Substitutions in an antibody Fv directed at a Pseudomonas acyl-CoA dehydrogenase family protein

The target is an acyl-CoA dehydrogenase family protein from Pseudomonas.

Target sequence: MRLDKQRLLLATDGLSFAQRYFLNCRRSLQTTLFLGRARAVIETTVAYLKNTVRYDQQLIDMQHVQACIGEMYMALESSRTLVHYSLERQVRQESDVYWDAVASMAKYQAVEDVNKIALQALNLTGGWGYTESSGIGRAHRDFTALVAGADPQEKLKVDMGIRMVHDLDMMSRRSSKKES

Starting Fv, numbered sequentially along each chain: VH: EVQLQESGPSLVKPSQTLSLTCSVTGDSKKAGLISWIRKFPGNKLEYMGYILRRKRTKYHPSLKSRISITRDTSKNQYYLQLNSVTTEDTATYYCASNNAEVWGAGTTVTVSS VL: DIVLTQSPATLSVTPGDSVSLSCRASQSVYFFLHWYQQKSHESPRLLIKYADQKESGIPSRFSGSGSGTDFTLSINSVETEDFGMYFCQQNFEKPSTFGGGTKLEIK

The two are predicted to dock like this:
């Protein structure tokens, strides 16, 4: 009975793991596409600022503009790194306590970052950023749709919190049983 | 409104320095940067370089060793110097303001012996 | 350097015809593609900036479209004053470059 109970727990965890594995793969692929679009937004913004002169100075040379661009690049690279890490963990099929949280964190953070990048791009480019030819306004609209889409940002936070509390409870119960 | 007018010699001998002047009139504060662009026989356009009012310059890499773009703040004039010219430098030379939104009338320069 | 290829090199039309002029970039310039008109004995005149943004004072028969590598200047119902040279320019990447031009001429 105890051996059978442990095997049943592994089988149940295996089925749940497979479902989460598939979901996390889909999240990672979607996230990579959105980060690619955000990179194009940054490149478009920088090119515009290089070609726009105010008060004898190209906009790209102003310190506050450089700082905003820096924030956009750091956000992009941070999100790309987290996505890459989540894919590495899925390839290795790690099943430790927090393995599936990394994919959810990567998607959550990427959606936050691409929205921030698009908003900063609009602020830096002014009225030009709202033109169809810039592509920035369309990207911003598409990125805001990710907040409430198939994986709503609020749901990702709640699910991660519930999972973390559950996993910590299960670790505590295992430790108590071994000591007693 | 910004108006631009080029002036200088129409004929220059090989190995000499080509010197042109761009005079800016009207609302000169709106000129932003001043570019030099040339049109070769056969309708090929080349962007040569630019200067900002703060005198920062950028040159086409192929011209970098022999081009100089300068300005005189008191006269609202911008200058192009192209050293060691050859017959291949024969072209119509234009100055232009901001991303080529306003062009001067152009001046044709022939390089020949 | 980004090469811009304009086609056709010459386009012969009758006033009233509608035409399209092509500009293709050797790599993406996103929307940083601008169109100029140069009539005989005149300096170039900016028509369209950022692929599709018409300059002030440019007739409604002119329009631009495209992004990335493929761009089009369209003239609906060509008028006699439209004949001349048309150039595209990119300023996405230094050095800025121009296309070889399309000559629009009367048939």

Every structure and binding outcome described here is a computational prediction, not a measurement.

1. The first variant is heavy-chain Y50I + light-chain N91I. In the starting Fv, the CDR-H2 tyrosine hydrogen-bonds to target Q58, while the CDR-L3 asparagine lies against target N51 and forms hydrogen bonds with it, including through the backbone. The variant scores below the start, which remains the working design. It cannot be placed on the target with confidence, so its contacts are unknown. Isoleucine has no side-chain donor or acceptor, making lost hydrogen bonds a plausible cause, although either substitution could be responsible.

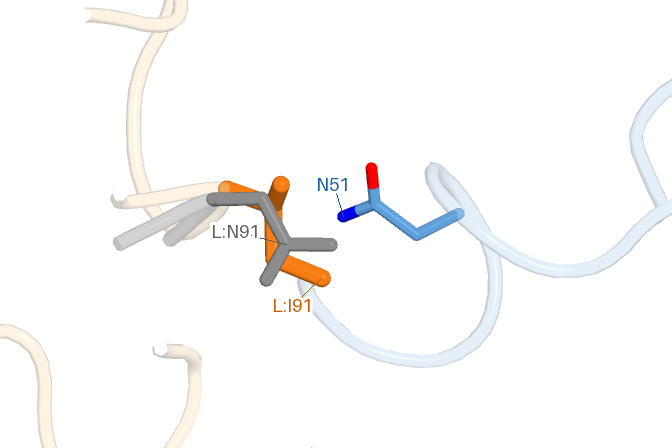
Light-chain N91I beside target N51, with the old side chain in gray, the new one in orange and the target in blue. Only one of the repeated predictions is pictured each time, with dashes for its possible hydrogen bonds; only those that persist from model to model count as bonds in the text.

2. Heavy-chain R56K + light-chain E93D conserves both charges. The CDR-H2 arginine forms a salt bridge with target D61, whereas the CDR-L3 glutamate has no persistent contact with the target. The modelled interface improves, and this variant becomes the working design. The lysine keeps the salt bridge and adds a hydrogen bond to target Q58, while the aspartate remains without a partner. An amino group able to serve both target residues is the likelier source of the gain, though the substitutions are not tested separately.

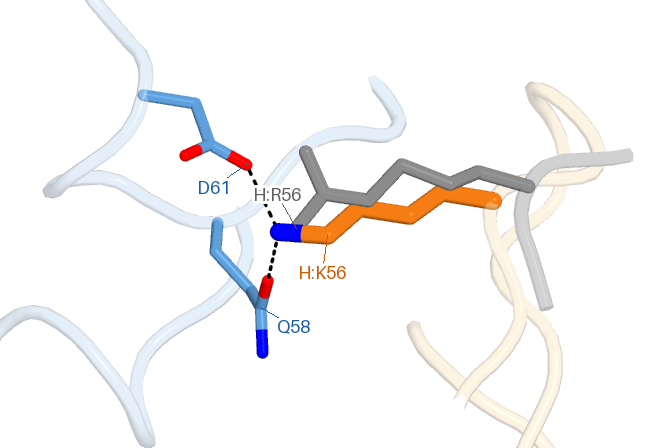
Heavy-chain R56K with target Q58 and D61.

3. The next variant is heavy-chain G32P + light-chain Q53E. The CDR-H1 glycine only grazes target V53, and the CDR-L2 glutamine rests against target T131 and S133, hydrogen-bonding to both. The pair is predicted to stabilize the complex and is carried forward. Proline now sits against target V53, and heavy-chain Y50 gains close contact with target Q58. The glutamate loses the packing with target T131 but keeps both hydrogen bonds and adds one to target W128. The proline ring offers nonpolar surface and may stiffen its loop, while a carboxylate suits hydroxyl and indole donors; either or both could explain the gain.

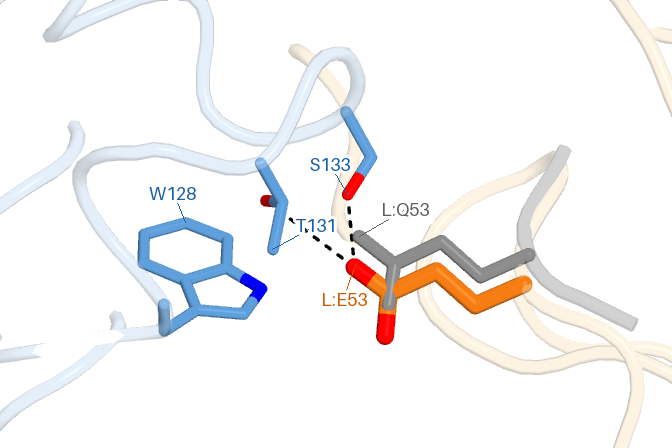
Light-chain Q53E with target W128, T131 and S133.

4. Heavy-chain A100L + light-chain Y30H + light-chain F31G alters CDR-H3 and CDR-L1. The alanine makes no lasting target contact, the tyrosine lies against target A40 and E43 and hydrogen-bonds to the latter, and the phenylalanine covers target S133 and S134. This variant scores above the working design and replaces it. Histidine retains the contact with target A40 and the hydrogen bond to E43, glycine only brushes target S133, and leucine finds no steady partner. Since packing is lost, the contacts do not explain the improvement, and no single substitution can be credited.

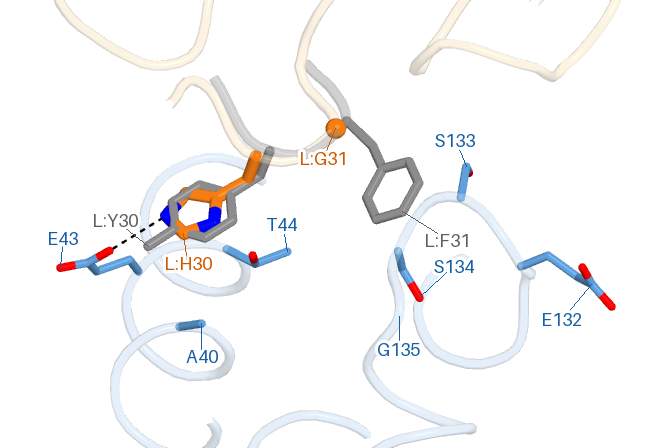
Light-chain Y30H + F31G, with target residues including A40, E43, S133 and S134.

5. In heavy-chain L33K + heavy-chain R54S + light-chain E55V, the original leucine touches target V53, the arginine lies along target D56 and Q57 with a hydrogen bond to Q57, and the glutamate has no regular target contact. The variant scores about level with the working design and is not adopted. Lysine still meets target V53 and serine hydrogen-bonds to the backbone of target D56, but heavy-chain L52 loses its contact with that valine. The methylene groups of lysine may stand in for leucine, while the new hydrogen bond may offset the old.

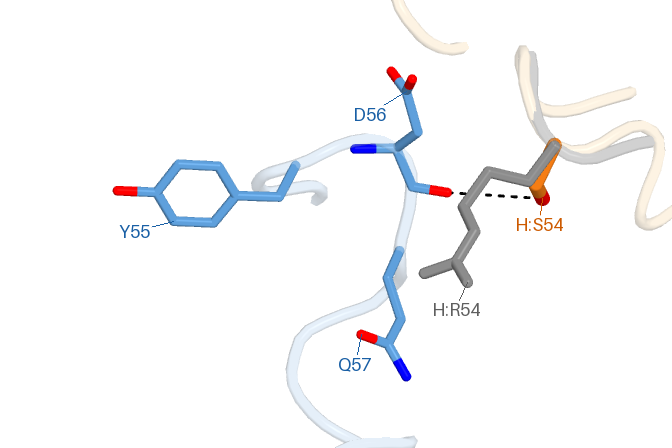
Heavy-chain R54S with target Y55, D56 and Q57.

6. Heavy-chain L33K + I34V changes adjacent CDR-H1 residues, of which only the leucine steadily touches the target, at V53. Predicted stability is essentially unchanged, so the working design stands. Again lysine lies against target V53 while heavy-chain L52 loses that contact. The new valine stays clear of the target, consistent with a conservative substitution of little consequence.

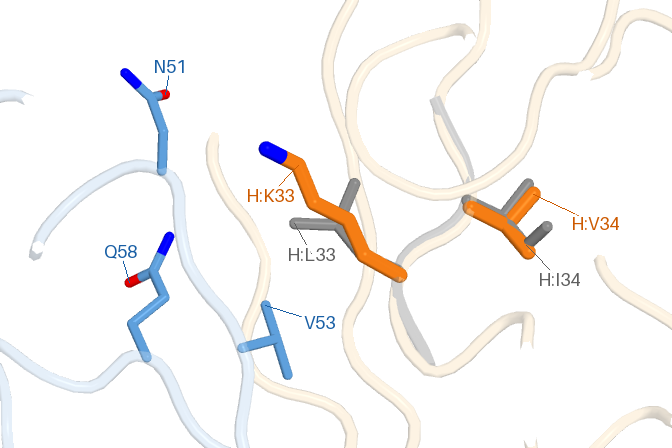
Heavy-chain L33K + I34V with target N51, V53 and Q58.

7. Heavy-chain L33K + light-chain E55V replaces the leucine next to target V53 and a CDR-L2 glutamate lacking a target partner. The modelled interface neither improves nor deteriorates appreciably, and neither substitution is kept. Lysine contacts target V53, heavy-chain L52 no longer does, and the new valine makes no lasting contact. This is variant 5 without heavy-chain R54S, so the similar outcomes suggest that the serine is close to neutral.

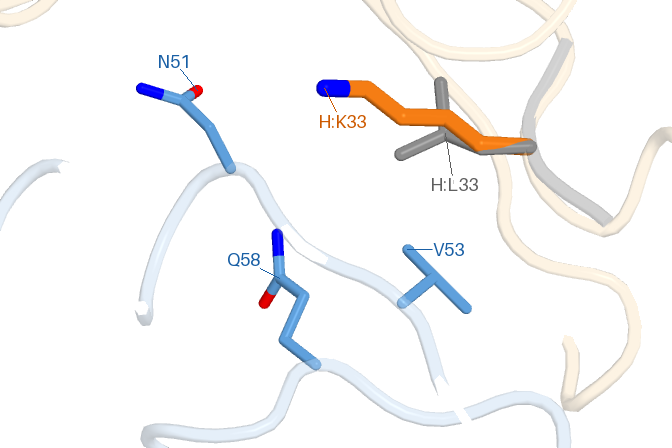
Heavy-chain L33K with target N51, V53 and Q58.

8. Heavy-chain A31V + L33K + R54S involves an alanine without steady target contact, the leucine beside target V53, and the arginine that engages target D56 and Q57. The variant scores much like the working design, which is retained. Serine again bonds to the backbone of target D56, but lysine now only skims target N51, and heavy-chain L52 also parts from target V53. That this costs so little suggests that the contact from heavy-chain position 33 is dispensable.

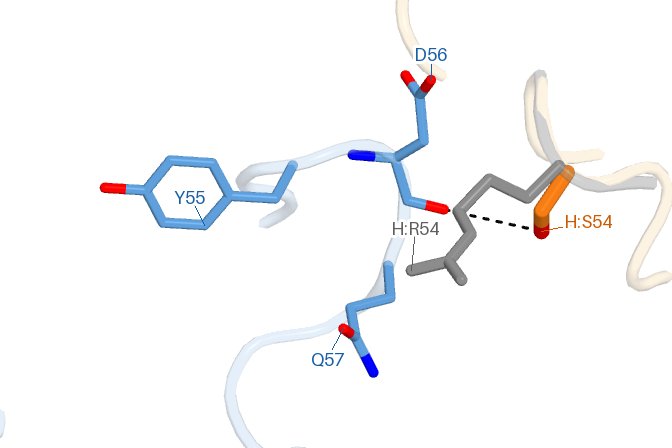
Heavy-chain R54S beside target Y55, D56 and Q57.

9. Heavy-chain Y50K + light-chain N91K exchanges the tyrosine that touches and hydrogen-bonds to target Q58, and the asparagine that meets target N51 through packing and a backbone hydrogen bond. The pair is predicted to destabilize the complex greatly and is discarded. No reliable binding geometry emerges. Lysine can donate hydrogen bonds, yet it is also charged and flexible. Together with the isoleucines of variant 1, this suggests that at least one site depends on the shape and neutral polar group of its original residue.

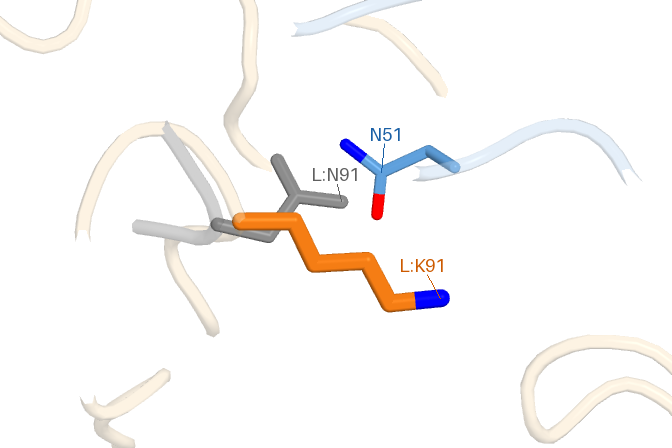
Light-chain N91K with target N51.

10. Heavy-chain K29D + A31V reverses a charge and enlarges a small side chain in CDR-H1, where neither original residue consistently reaches the target. There is no clear change in predicted stability, and the working design stays. The new residues also lack target partners, which probably accounts for the tolerance. Heavy-chain L33 loses its contact with target V53, again without evident cost.

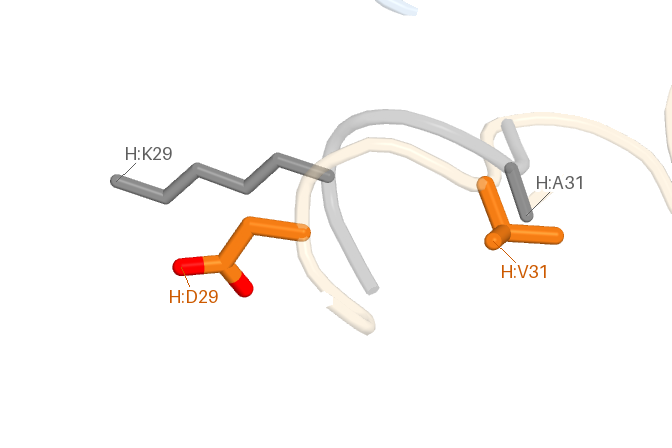
Heavy-chain K29D + A31V, with no target residue near enough to be drawn.

11. Heavy-chain L52R + light-chain N91T replaces the CDR-H2 leucine that rests against target V53 and Q58, along with the asparagine paired with target N51. The modelled interface deteriorates sharply, and the variant is set aside. Its position on the target is too uncertain for contacts to be assigned. Arginine may be too long and polar for the leucine's site, and branched threonine may fit poorly against target N51. Every variant altering light-chain N91 has scored lower, but always with another substitution present.

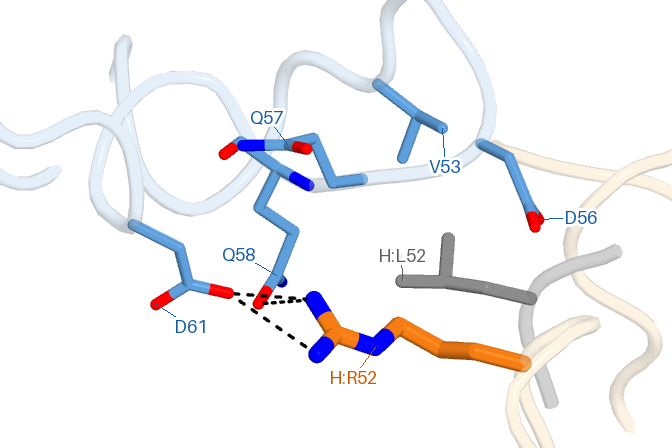
Heavy-chain L52R with target V53, D56, Q57, Q58 and D61.

12. Heavy-chain L33F + Y50I changes the leucine touching target V53 and the tyrosine bonded to target Q58. It scores far below the working design and is not carried forward. The prediction yields no dependable arrangement of the complex. Because light-chain N91 is intact here, the result strengthens the suspicion that heavy-chain Y50 matters in its own right. However, a rigid phenylalanine could also crowd a site that tolerates flexible lysine.

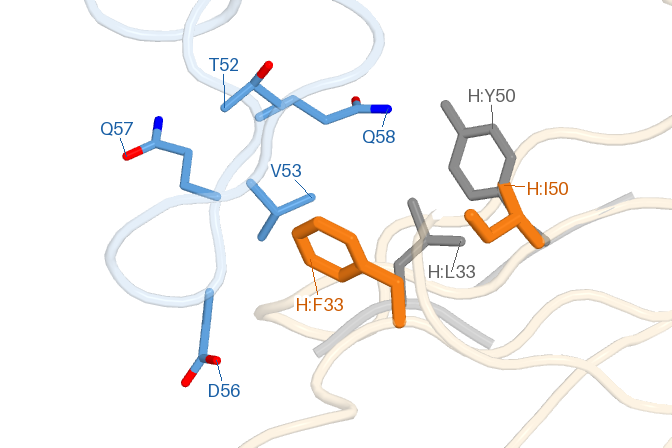
Heavy-chain L33F + Y50I laid onto the earlier design's pose, with target T52, V53, D56, Q57 and Q58.

13. Heavy-chain R54Y + heavy-chain K56I + light-chain Y50M spans CDR-H2 and CDR-L2. The arginine contacts target D56 and Q57, the lysine bonds to target Q58 and D61, and the light-chain tyrosine lies against target W128. A large destabilization is predicted, leaving the working design in place. The variant cannot be positioned reliably. Isoleucine can form neither the salt bridge nor the hydrogen bond of lysine, which offers a likely explanation. Added aromatic bulk at heavy-chain position 54, or loss of the ring beside target W128, may also contribute.

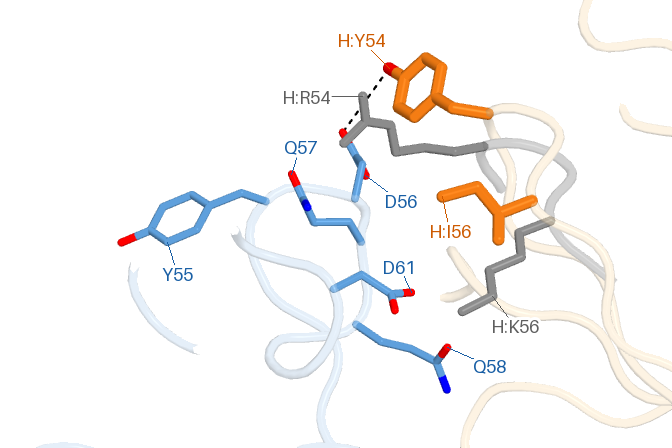
Heavy-chain R54Y + K56I with target Y55, D56, Q57, Q58 and D61.

14. Heavy-chain I34V + R54S shortens an isoleucine with no steady target contact and the arginine lying along target D56 and Q57. The modelled interface is about as favorable as before, and the pair is not retained. Valine stays out of contact, while serine hydrogen-bonds to the backbone of target D56, as in variants 5 and 8. This recurring bond may compensate for the arginine's lost interactions.

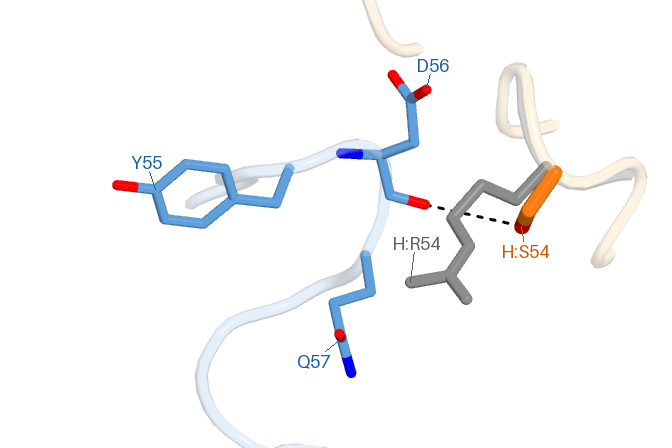
Heavy-chain R54S alongside target Y55, D56 and Q57.

The best design is variant 4, which carries heavy-chain G32P + R56K + A100L and light-chain Y30H + F31G + Q53E + E93D. It scores far above the starting Fv, and its interface is predicted with moderate confidence.

Final Fv: VH: EVQLQESGPSLVKPSQTLSLTCSVTGDSKKAPLISWIRKFPGNKLEYMGYILRRKKTKYHPSLKSRISITRDTSKNQYYLQLNSVTTEDTATYYCASNNLEVWGAGTTVTVSS VL: DIVLTQSPATLSVTPGDSVSLSCRASQSVHGFLHWYQQKSHESPRLLIKYADEKESGIPSRFSGSGSGTDFTLSINSVETEDFGMYFCQQNFDKPSTFGGGTKLEIK

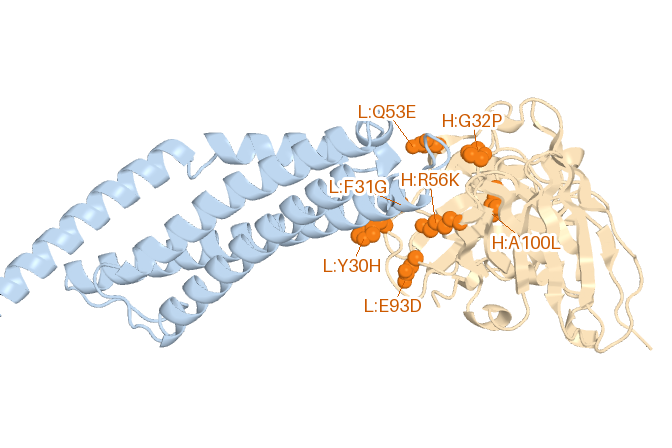
The final complex, with the target in pale blue, the Fv in pale orange and side chains that differ from the start as orange spheres.

Against the target segment from V53 to D61, the predictions favor a mixture of nonpolar packing and positive charge. Heavy-chain P32 and L52 meet target V53, and heavy-chain Y50 offers a ring and hydroxyl to target Q58. Heavy-chain R53 pairs with target D56, while heavy-chain K56 reaches both target Q58 and D61. Elsewhere, the favored design places the small amide of light-chain N91 at target N51, the carboxylate of light-chain E53 at target T131 and S133, and a hydrogen-bonding ring at light-chain position 30 beside target E43. Aromatic light-chain F32, Y50 and F92 cover the helical surface around target A47 and W128. The roles of heavy-chain R53 and light-chain F32 and F92 rest on modelled contacts alone.

The predictions tolerate heavy-chain L33K and R54S, and several substitutions outside the contact surface, without rewarding them. They disfavor variants that put isoleucine or lysine at heavy-chain position 50, replace light-chain N91, add charge at heavy-chain position 52, or remove the charges of heavy-chain R54 and K56 together with the ring of light-chain Y50. Each of these cautions comes from combined substitutions, so the share owed to any one residue remains an inference.